The target is an ABM domain-containing protein from Haladaptatus, and the sequence shown may be just one domain of it. The site spans helices and strands along with neighboring loops, and it mixes acidic side chains with hydrophobic ones.

Target sequence: MSEVVLVRQQLRPRKTEKLREWCAELEAREDEVMETLDNERVFTEARFLRSSEDGDFLFTFMEADDIEATKEAVEASEFDIDDDHAEVMDDVLVSGSTELLTPLDYFSNSARM

Starting design, a 74-residue minibinder: MDLRKVFDEYAKLIKENPDETLKKALKKVVKKFGLNEKEAKALGSPVMPNNSGGAGDSEEEMFKKFEKLYKKLQ

Backbone model:
């Protein structure tokens, strides 16, 4: 059974477009992204933006074989794209704003193709 | 080096100065405690990847990672 996490982070004022541009760049560099996901044993990673009058928030869903092993692999990463990602995230996210949401349930239908 | 004191200062700066990047907060701690490059990397690595955030660690978990990385320098 894989493990899932959902994290919410707050964006700095006027940094949302930079985040959108970076996510678009990640999609354009999909082969590099997939290499990192393989190294991390992450099965699914998805990002969601919530916009509101009170600010913008980034929600990140991740499904992995073993979340603690994933964290260790990320920390040890030598991939340039991971360095780029960390730099962008430091610029666009409010420092210390990370909140781990409590998972309630998770279903993954094995009929998926 | 007093690892707890160093880490607690970094965590305090992050909480008190949300408008500053983690990189800037780390530079302040480096200056205050005289950290070398390897020590600075050990302090910054556990906190930095909010990658994703998908993986948010507690402060205590991050301290233990810092301590582990620091011990490898010895």
């Amino acid at each position: 059974m894989s493990e899932v996490v959902l994290v919410r982070q707050q964006l700095r004022p006027r940094k949302t477009e930079k985040l959108r541009e970076w996510c678009a760049e990640l999609e354009a560099r999909e082969d590099e992204v997939m290499e990192t996901l393989d190294n991390e044993r992450v099965f699914t990673e998805a990002r969601f933006l919530r916009s509101s009058e009170d600010g913008d928030f980034l929600f990140t869903f991740m499904e992995a074989d073993d979340i603690e092993a994933t964290k260790e692999a990320v920390e040890a990463s030598e991939f340039d794209i991971d360095d780029d990602h960390a730099e962008v995230m430091d610029d666009v996210l409010v420092s210390g704003s990370t909140e781990l949401l409590t998972p309630l349930d998770y279903f993954s239908n094995s009929a998926r193709m | 080096m007093d690892l707890r004191k160093v880490f607690d200062e970094y965590a305090k700066l992050i909480k008190e100065n949300p408008d500053e990047t983690l990189k800037k907060a780390l530079k302040k701690v480096v200056k205050k405690f005289g950290l070398n490059e390897k020590e600075a990397k050990a302090l910054g690595s556990p906190v930095m990847p909010n990658n994703s955030g998908g993986a948010g660690d507690s402060e205590e978990e991050m301290f233990k990672k810092f301590e582990k990385l620091y011990k490898k320098l010895q």

Every structure here is a prediction, and each verdict on binding comes from a computed assessment of the interface, not from a measurement.

At the start, the binder's loop after helix 1 and the beginning of helix 2 lie against target Arg12, Asp90 and Ser95, largely through backbone hydrogen bonds. Binder helix 3 meets target Thr60, His85, Ala86 and Asp90, while the following loop and helix 4 reach target Lys71 and Glu75. Each design is made from the best design so far and compared with it.

## Design 1: L22H and A55E

Binder Leu22, in helix 2, rests against target Asp90 and Ser95 and hydrogen-bonds to Asp90 through its backbone. Loop residue Ala55 makes a backbone hydrogen bond to target Lys71. Together, the substitutions are predicted to be neutral and are not kept. His22 preserves the leucine's contacts and adds a side-chain hydrogen bond to Asp90, but Glu55 only grazes target Lys71 and Leu100. Gains and losses may cancel.

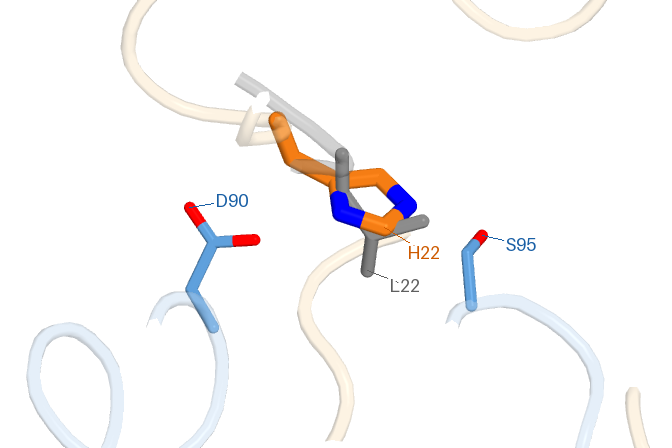
L22H beside target Asp90 and Ser95, with the old side chain in gray, the new one in orange and target residues in blue. Throughout, dashed lines are the polar contacts of just the one model drawn; the text counts only contacts that most of the models share.

## Design 2: I14L

Ile14, in binder helix 1, sits against target Ser95. Leucine here is predicted to impair binding, and the binder can no longer be placed reliably. The two side chains are isomers, so shape may matter more than hydrophobicity at this spot.

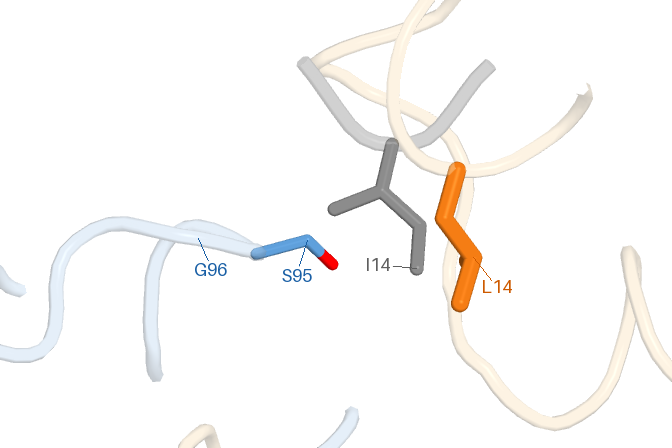
I14L with target Ser95 and Gly96.

## Design 3: D19A

Binder Asp19, in the loop after helix 1, hydrogen-bonds to target Arg12 through its backbone. The alanine variant is a poorer predicted binder, with an uncertain binding mode. Alanine could make the same backbone bond, so the aspartate may help by shaping the loop or by offering negative charge near the arginine.

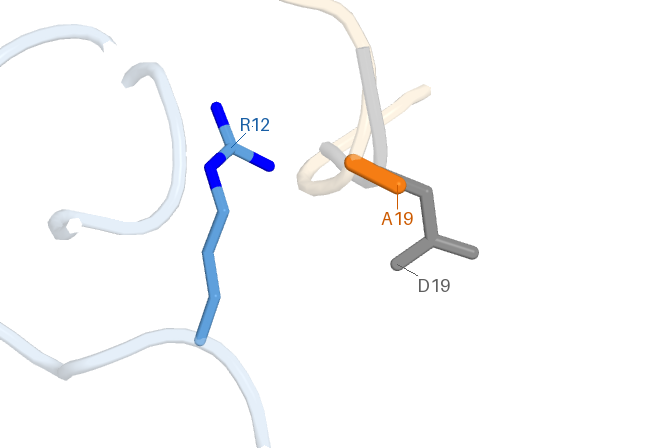
D19A, laid onto the earlier design's pose, with target Arg12.

## Design 4: T21S and L22N

Binder Thr21 ends that loop, touching target Asp90, and Leu22 contacts both Asp90 and Ser95. The pair of substitutions is predicted to be deleterious, and no dependable complex emerges. Both remove nonpolar surface near Asp90, which might loosen the fit, though neither can be blamed individually.

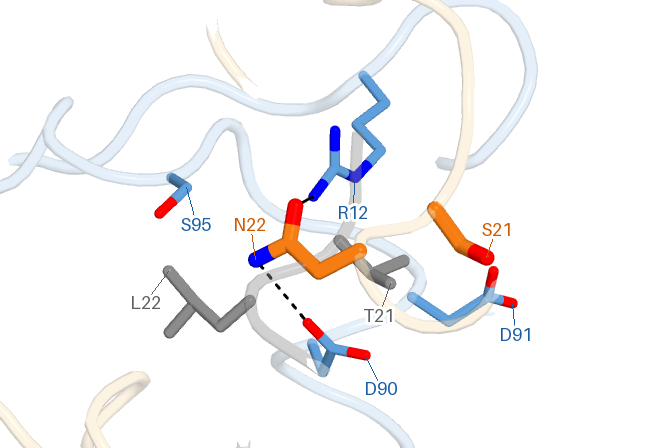
T21S and L22N with target Arg12, Asp90, Asp91 and Ser95.

## Design 5: D19L

Leucine now replaces binder Asp19, whose backbone bonds to target Arg12. This is predicted to impair binding, leaving the pose uncertain. Neither a small nor a larger nonpolar side chain stands in for aspartate, which suggests that its charge or hydrogen-bonding ability is what counts.

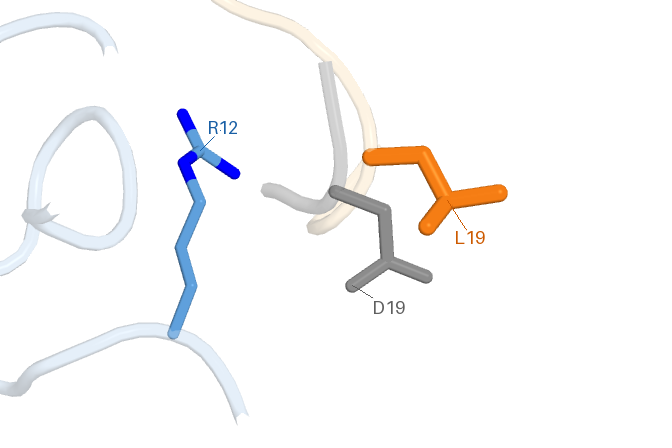
D19L, laid onto the earlier design's pose, with target Arg12.

## Design 6: G53R

Gly53, in binder helix 3, has no consistent contact with the target. Arginine is predicted to improve binding greatly, and this becomes the best design so far.

Arg53 forms salt bridges with target Glu40 and Glu45 and lies against Met62 and Val74. The pose shifts: binder Pro49 gains a backbone hydrogen bond to target Thr98, Ala55 meets target Leu100, and Asp57 is no longer close to the like-charged target Glu68. Arginine probably fits because its long aliphatic stem covers hydrophobic surface while its positive tip reaches the carboxylates, apparently outweighing the nearness of target Arg47.

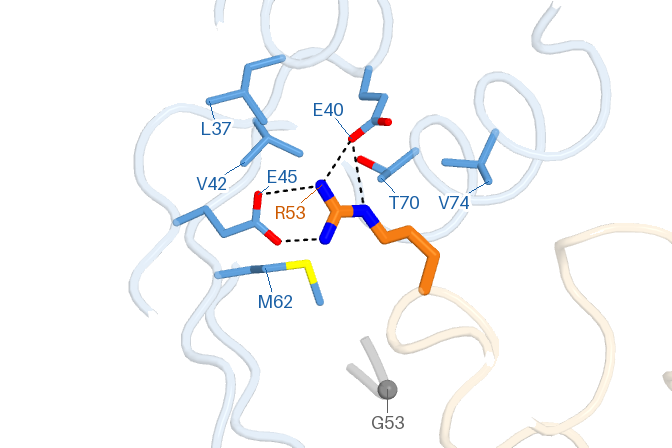
G53R, with the old binder laid onto the new pose, among target residues including Glu40, Glu45, Met62 and Val74.

## Design 7: P18F

Binder loop residue Pro18 uses its backbone to hydrogen-bond with target Arg12 and with the backbone of Ser95. Phenylalanine makes a much poorer predicted binder. It keeps the Arg12 bond and touches target Pro13 and Val94, but the Ser95 bond disappears. The added hydrophobic contact seems a poor trade for that backbone pairing.

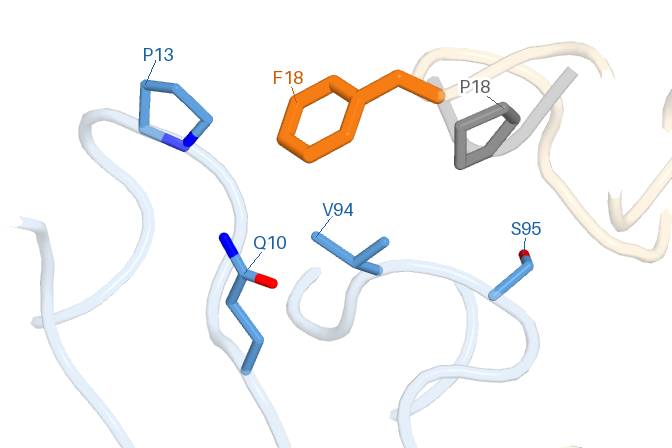
P18F with target Gln10, Pro13, Val94 and Ser95.

## Design 8: T21I

Binder Thr21, which leans on target Asp90, becomes isoleucine. The substitution is predicted to be strongly deleterious. Ile21 still touches Asp90, but binder Pro18 loses its backbone pairing with target Ser95, and Glu20 loses its bond to target Arg12. Threonine's hydroxyl or smaller size may hold the loop in the shape those bonds require.

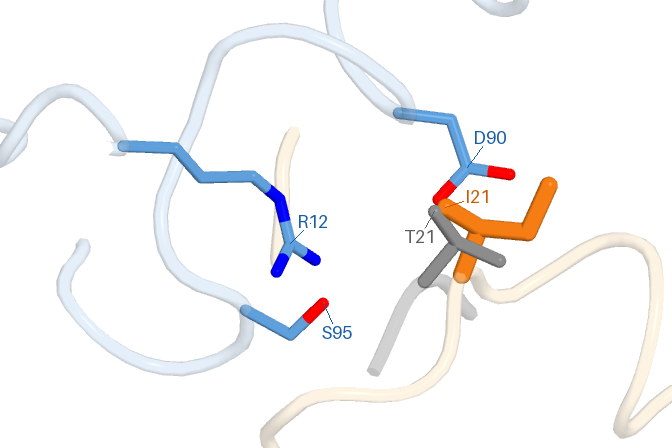
T21I with target Arg12, Asp90 and Ser95.

## Design 9: L22T and N51Y

Binder Leu22 contacts target Asp90 and bonds to it through the backbone, while Asn51 in helix 3 only brushes target Gln9, Val74 and Thr98. The combination is predicted to impair binding severely.

Thr22 adds a side-chain hydrogen bond to Asp90, and Tyr51 bonds to Gln9 through its backbone and lies against target Ser95 and Gly96. However, the pose moves, breaking the backbone bonds from binder Pro18 to Ser95 and from Pro49 to Thr98. The tyrosine may crowd the loop's docking site, but its effect cannot be separated from the threonine's.

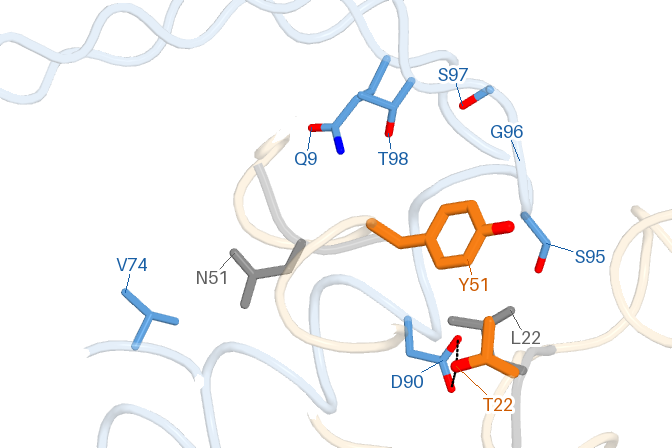
L22T and N51Y with target residues including Gln9, Asp90, Ser95, Gly96 and Thr98.

## Design 10: P18E

Glutamate replaces binder Pro18, the backbone partner of target Arg12 and Ser95. The result is a poorer predicted binder. Glu18 touches target Val94 but makes neither hydrogen bond. As with phenylalanine, the loop appears to slip out of register with Ser95.

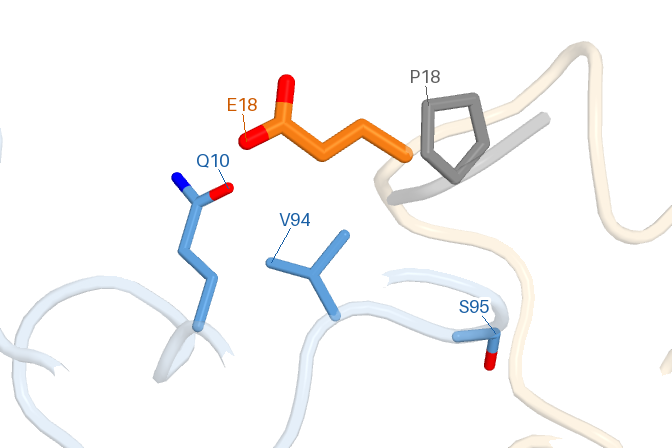
P18E with target Gln10, Val94 and Ser95.

## Design 11: P46A

Pro46, in binder helix 3, has no lasting contact with the target. Alanine is predicted to be neutral and is not carried forward. It also stays clear of the target, and a new contact between binder Met48 and target Val74 makes no evident difference.

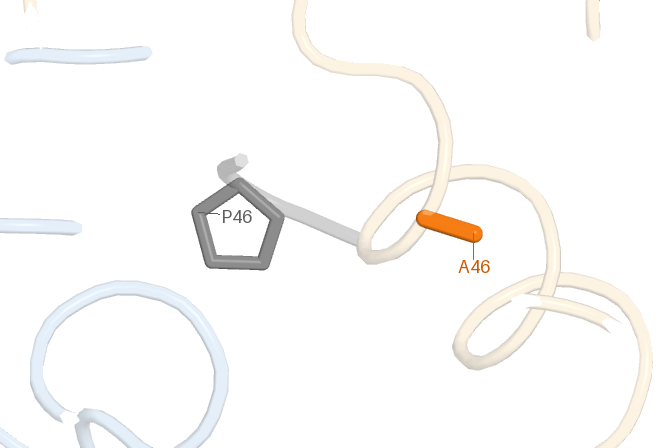
P46A, with the old binder laid onto the new pose and no target residue close enough to draw.

## Design 12: N51E and D57G

Binder Asn51 lightly touches target Gln9, Val74 and Thr98, and loop residue Asp57 forms a salt bridge with target Lys71. Changing both is predicted to be highly deleterious, and the model finds no trustworthy placement. Glycine cannot make the salt bridge, and glutamate brings negative charge toward an already acidic site. Either or both could be responsible.

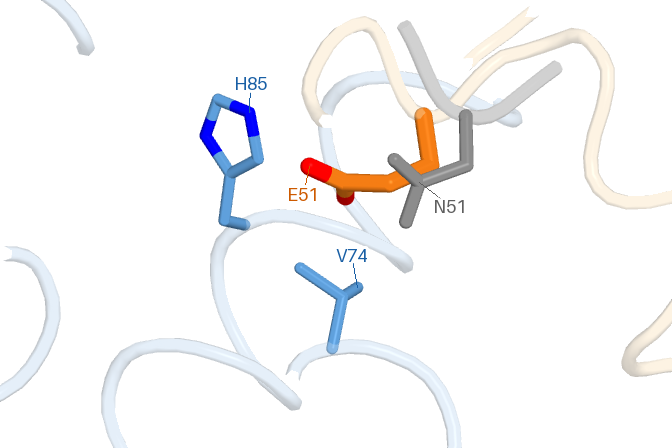
N51E with target Val74 and His85.

## Design 13: A55L and L69K

Binder Ala55 rests on target Val7 and Leu100, whereas Leu69 in helix 4 makes no regular target contact. This pair is predicted to be beneficial, so both substitutions enter the best design so far.

Leu55 lies against target Lys71, and Lys69 stays off the interface. As the pose shifts, binder Met48 meets target Asp90, Pro49 meets Glu75, and the backbone bond to target Gln9 passes from Asn50 to Asn51. Binder Pro49 gives up its bond to Thr98, and Ser52 leaves Val7. Leucine may suit the lysine's aliphatic stem, while Lys69 could help through overall charge, but neither is tested alone.

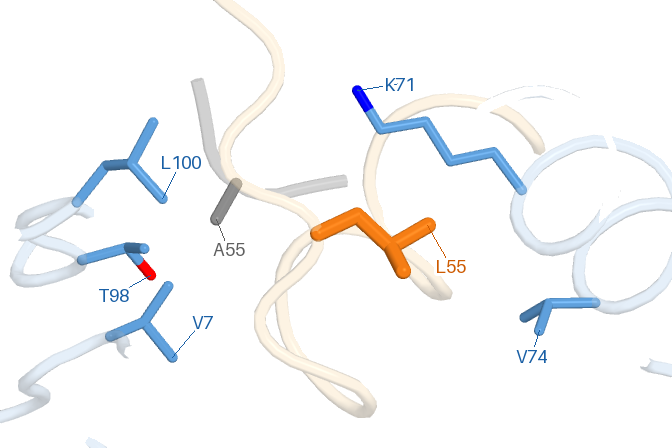
A55L with target Val7, Lys71, Val74, Thr98 and Leu100.

## Design 14: L22K

Binder Leu22, resting on target Asp90 and bonded to it through the backbone, becomes lysine. Predicted binding is heavily impaired, with no reliable pose. A positive charge beside an aspartate looks attractive, but this contact may depend more on a snug fit at the start of helix 2, which a long, flexible side chain could upset.

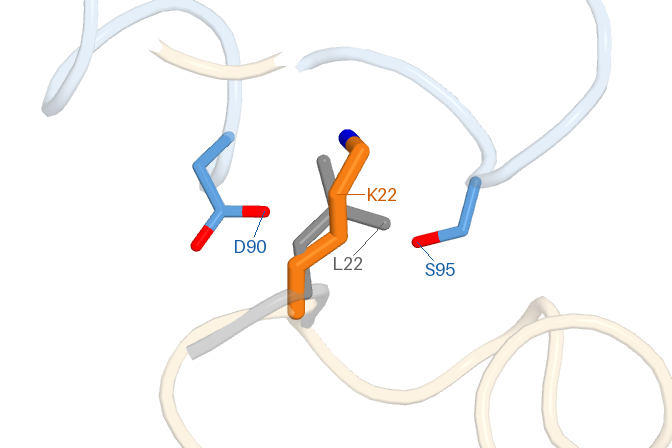
L22K with target Asp90 and Ser95.

## Design 15: P49S

Pro49, in binder helix 3, sits against target Val74 and Glu75. Serine gives a better predicted binder and is carried forward. Ser49 only skims those residues, and binder Ser52 loses contact with target Met89, so the contacts do not explain the gain. Removing a proline might let the helix settle more comfortably.

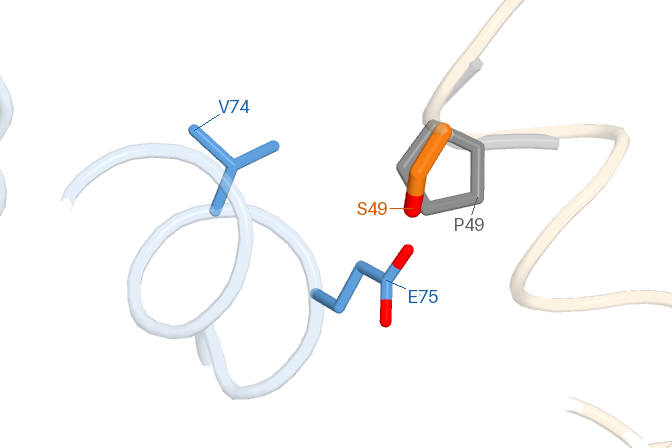
P49S with target Val74 and Glu75.

## Design 16: S52Y

Binder Ser52, also in helix 3, touches target Ala86 and makes a backbone hydrogen bond to His85. Tyrosine is predicted to be deleterious. Its ring reaches target Val74, Asp82, His85, Ala86 and Met89, and binder Leu55 picks up target Met62 and Thr70, but the His85 hydrogen bond is lost. The extra bulk probably displaces the backbone, despite covering more surface.

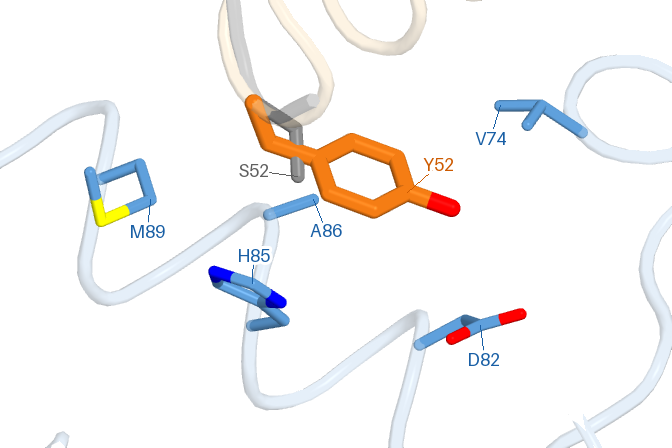
S52Y with target Val74, Asp82, His85, Ala86 and Met89.

## Design 17: P18N

Asparagine takes the place of binder Pro18, which bonds through its backbone to target Arg12 and Ser95. The substitution is predicted to be neutral, and proline stays. Asn18 keeps both bonds and touches target Val94. Set beside phenylalanine and glutamate, this suggests that the position needs the Ser95 backbone pairing more than it needs proline itself.

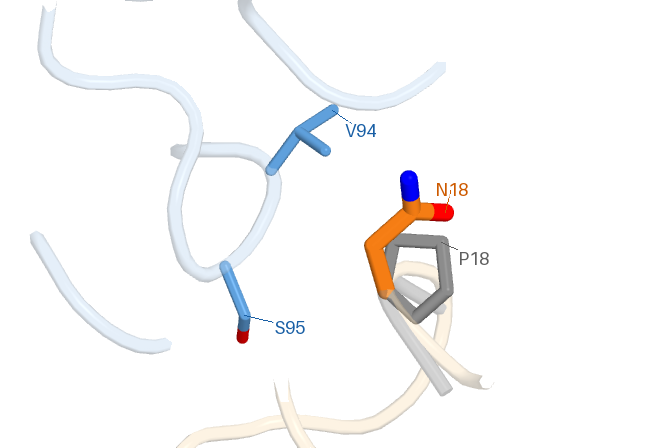
P18N with target Val94 and Ser95.

## Design 18: E20Q

Binder loop residue Glu20 makes backbone hydrogen bonds to target Arg12 and Ser95. Glutamine is predicted to leave binding essentially unchanged and is not adopted. The same bonds persist, so the negative charge here seems dispensable.

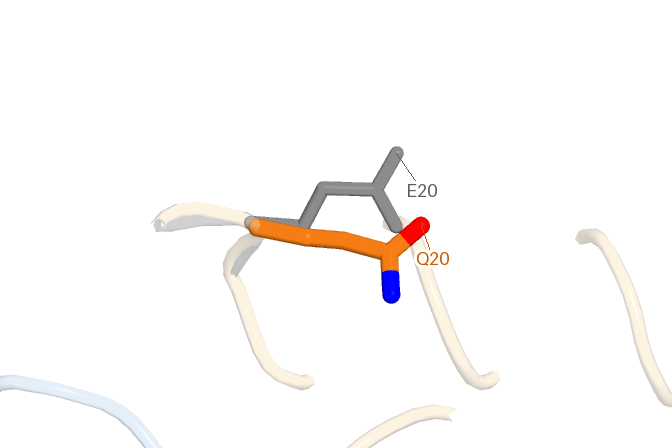
E20Q, with no target residue close enough to draw.

## What this target wants from a binder

The best overall is design 15, which carries P49S, G53R, A55L and L69K. It is a much better predicted binder than the starting design, and its interface is modelled with confidence.

Final sequence: MDLRKVFDEYAKLIKENPDETLKKALKKVVKKFGLNEKEAKALGSPVMSNNSRGLGDSEEEMFKKFEKKYKKLQ

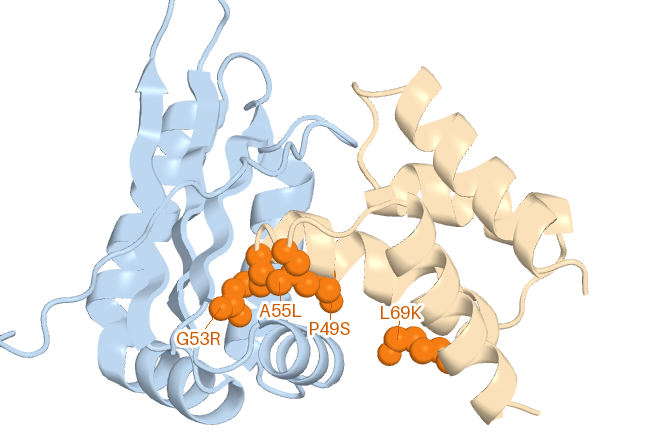
The whole final complex, with the target in pale blue, the binder in pale orange and side chains that differ from the start as orange spheres.

The predictions favor two anchoring regions. The first is binder residues 18 to 23, whose backbone bonds to target Arg12, Asp90 and Ser95. Their side chains seem to matter mainly for preserving that geometry: proline or asparagine at 18, aspartate at 19, glutamate or glutamine at 20, threonine at 21 and leucine at 22, where histidine may also be tolerated. Isoleucine at 14 is preferred over leucine beside Ser95.

The second is helix 3 and the loop after it. Here the predictions favor arginine at 53 above all, pairing with target Glu40 and Glu45 and lying against Val74. They also favor serine over proline at 49 and a small residue at 52, whose backbone bonds to target His85. Leu55 and Asp57 both engage target Lys71 and look worth keeping, although their support comes from paired substitutions, with Leu55 arriving alongside Lys69.

The changes to avoid are those that buy side-chain contact at the expense of backbone hydrogen bonds, as aromatic rings at 18 and 52 do, along with nonpolar replacements at 19 and 21 and lysine at 22. Positive charge is predicted to pay off where it can reach the target's glutamates from a previously unused position, but an acidic neighbor alone is not enough reason to add it.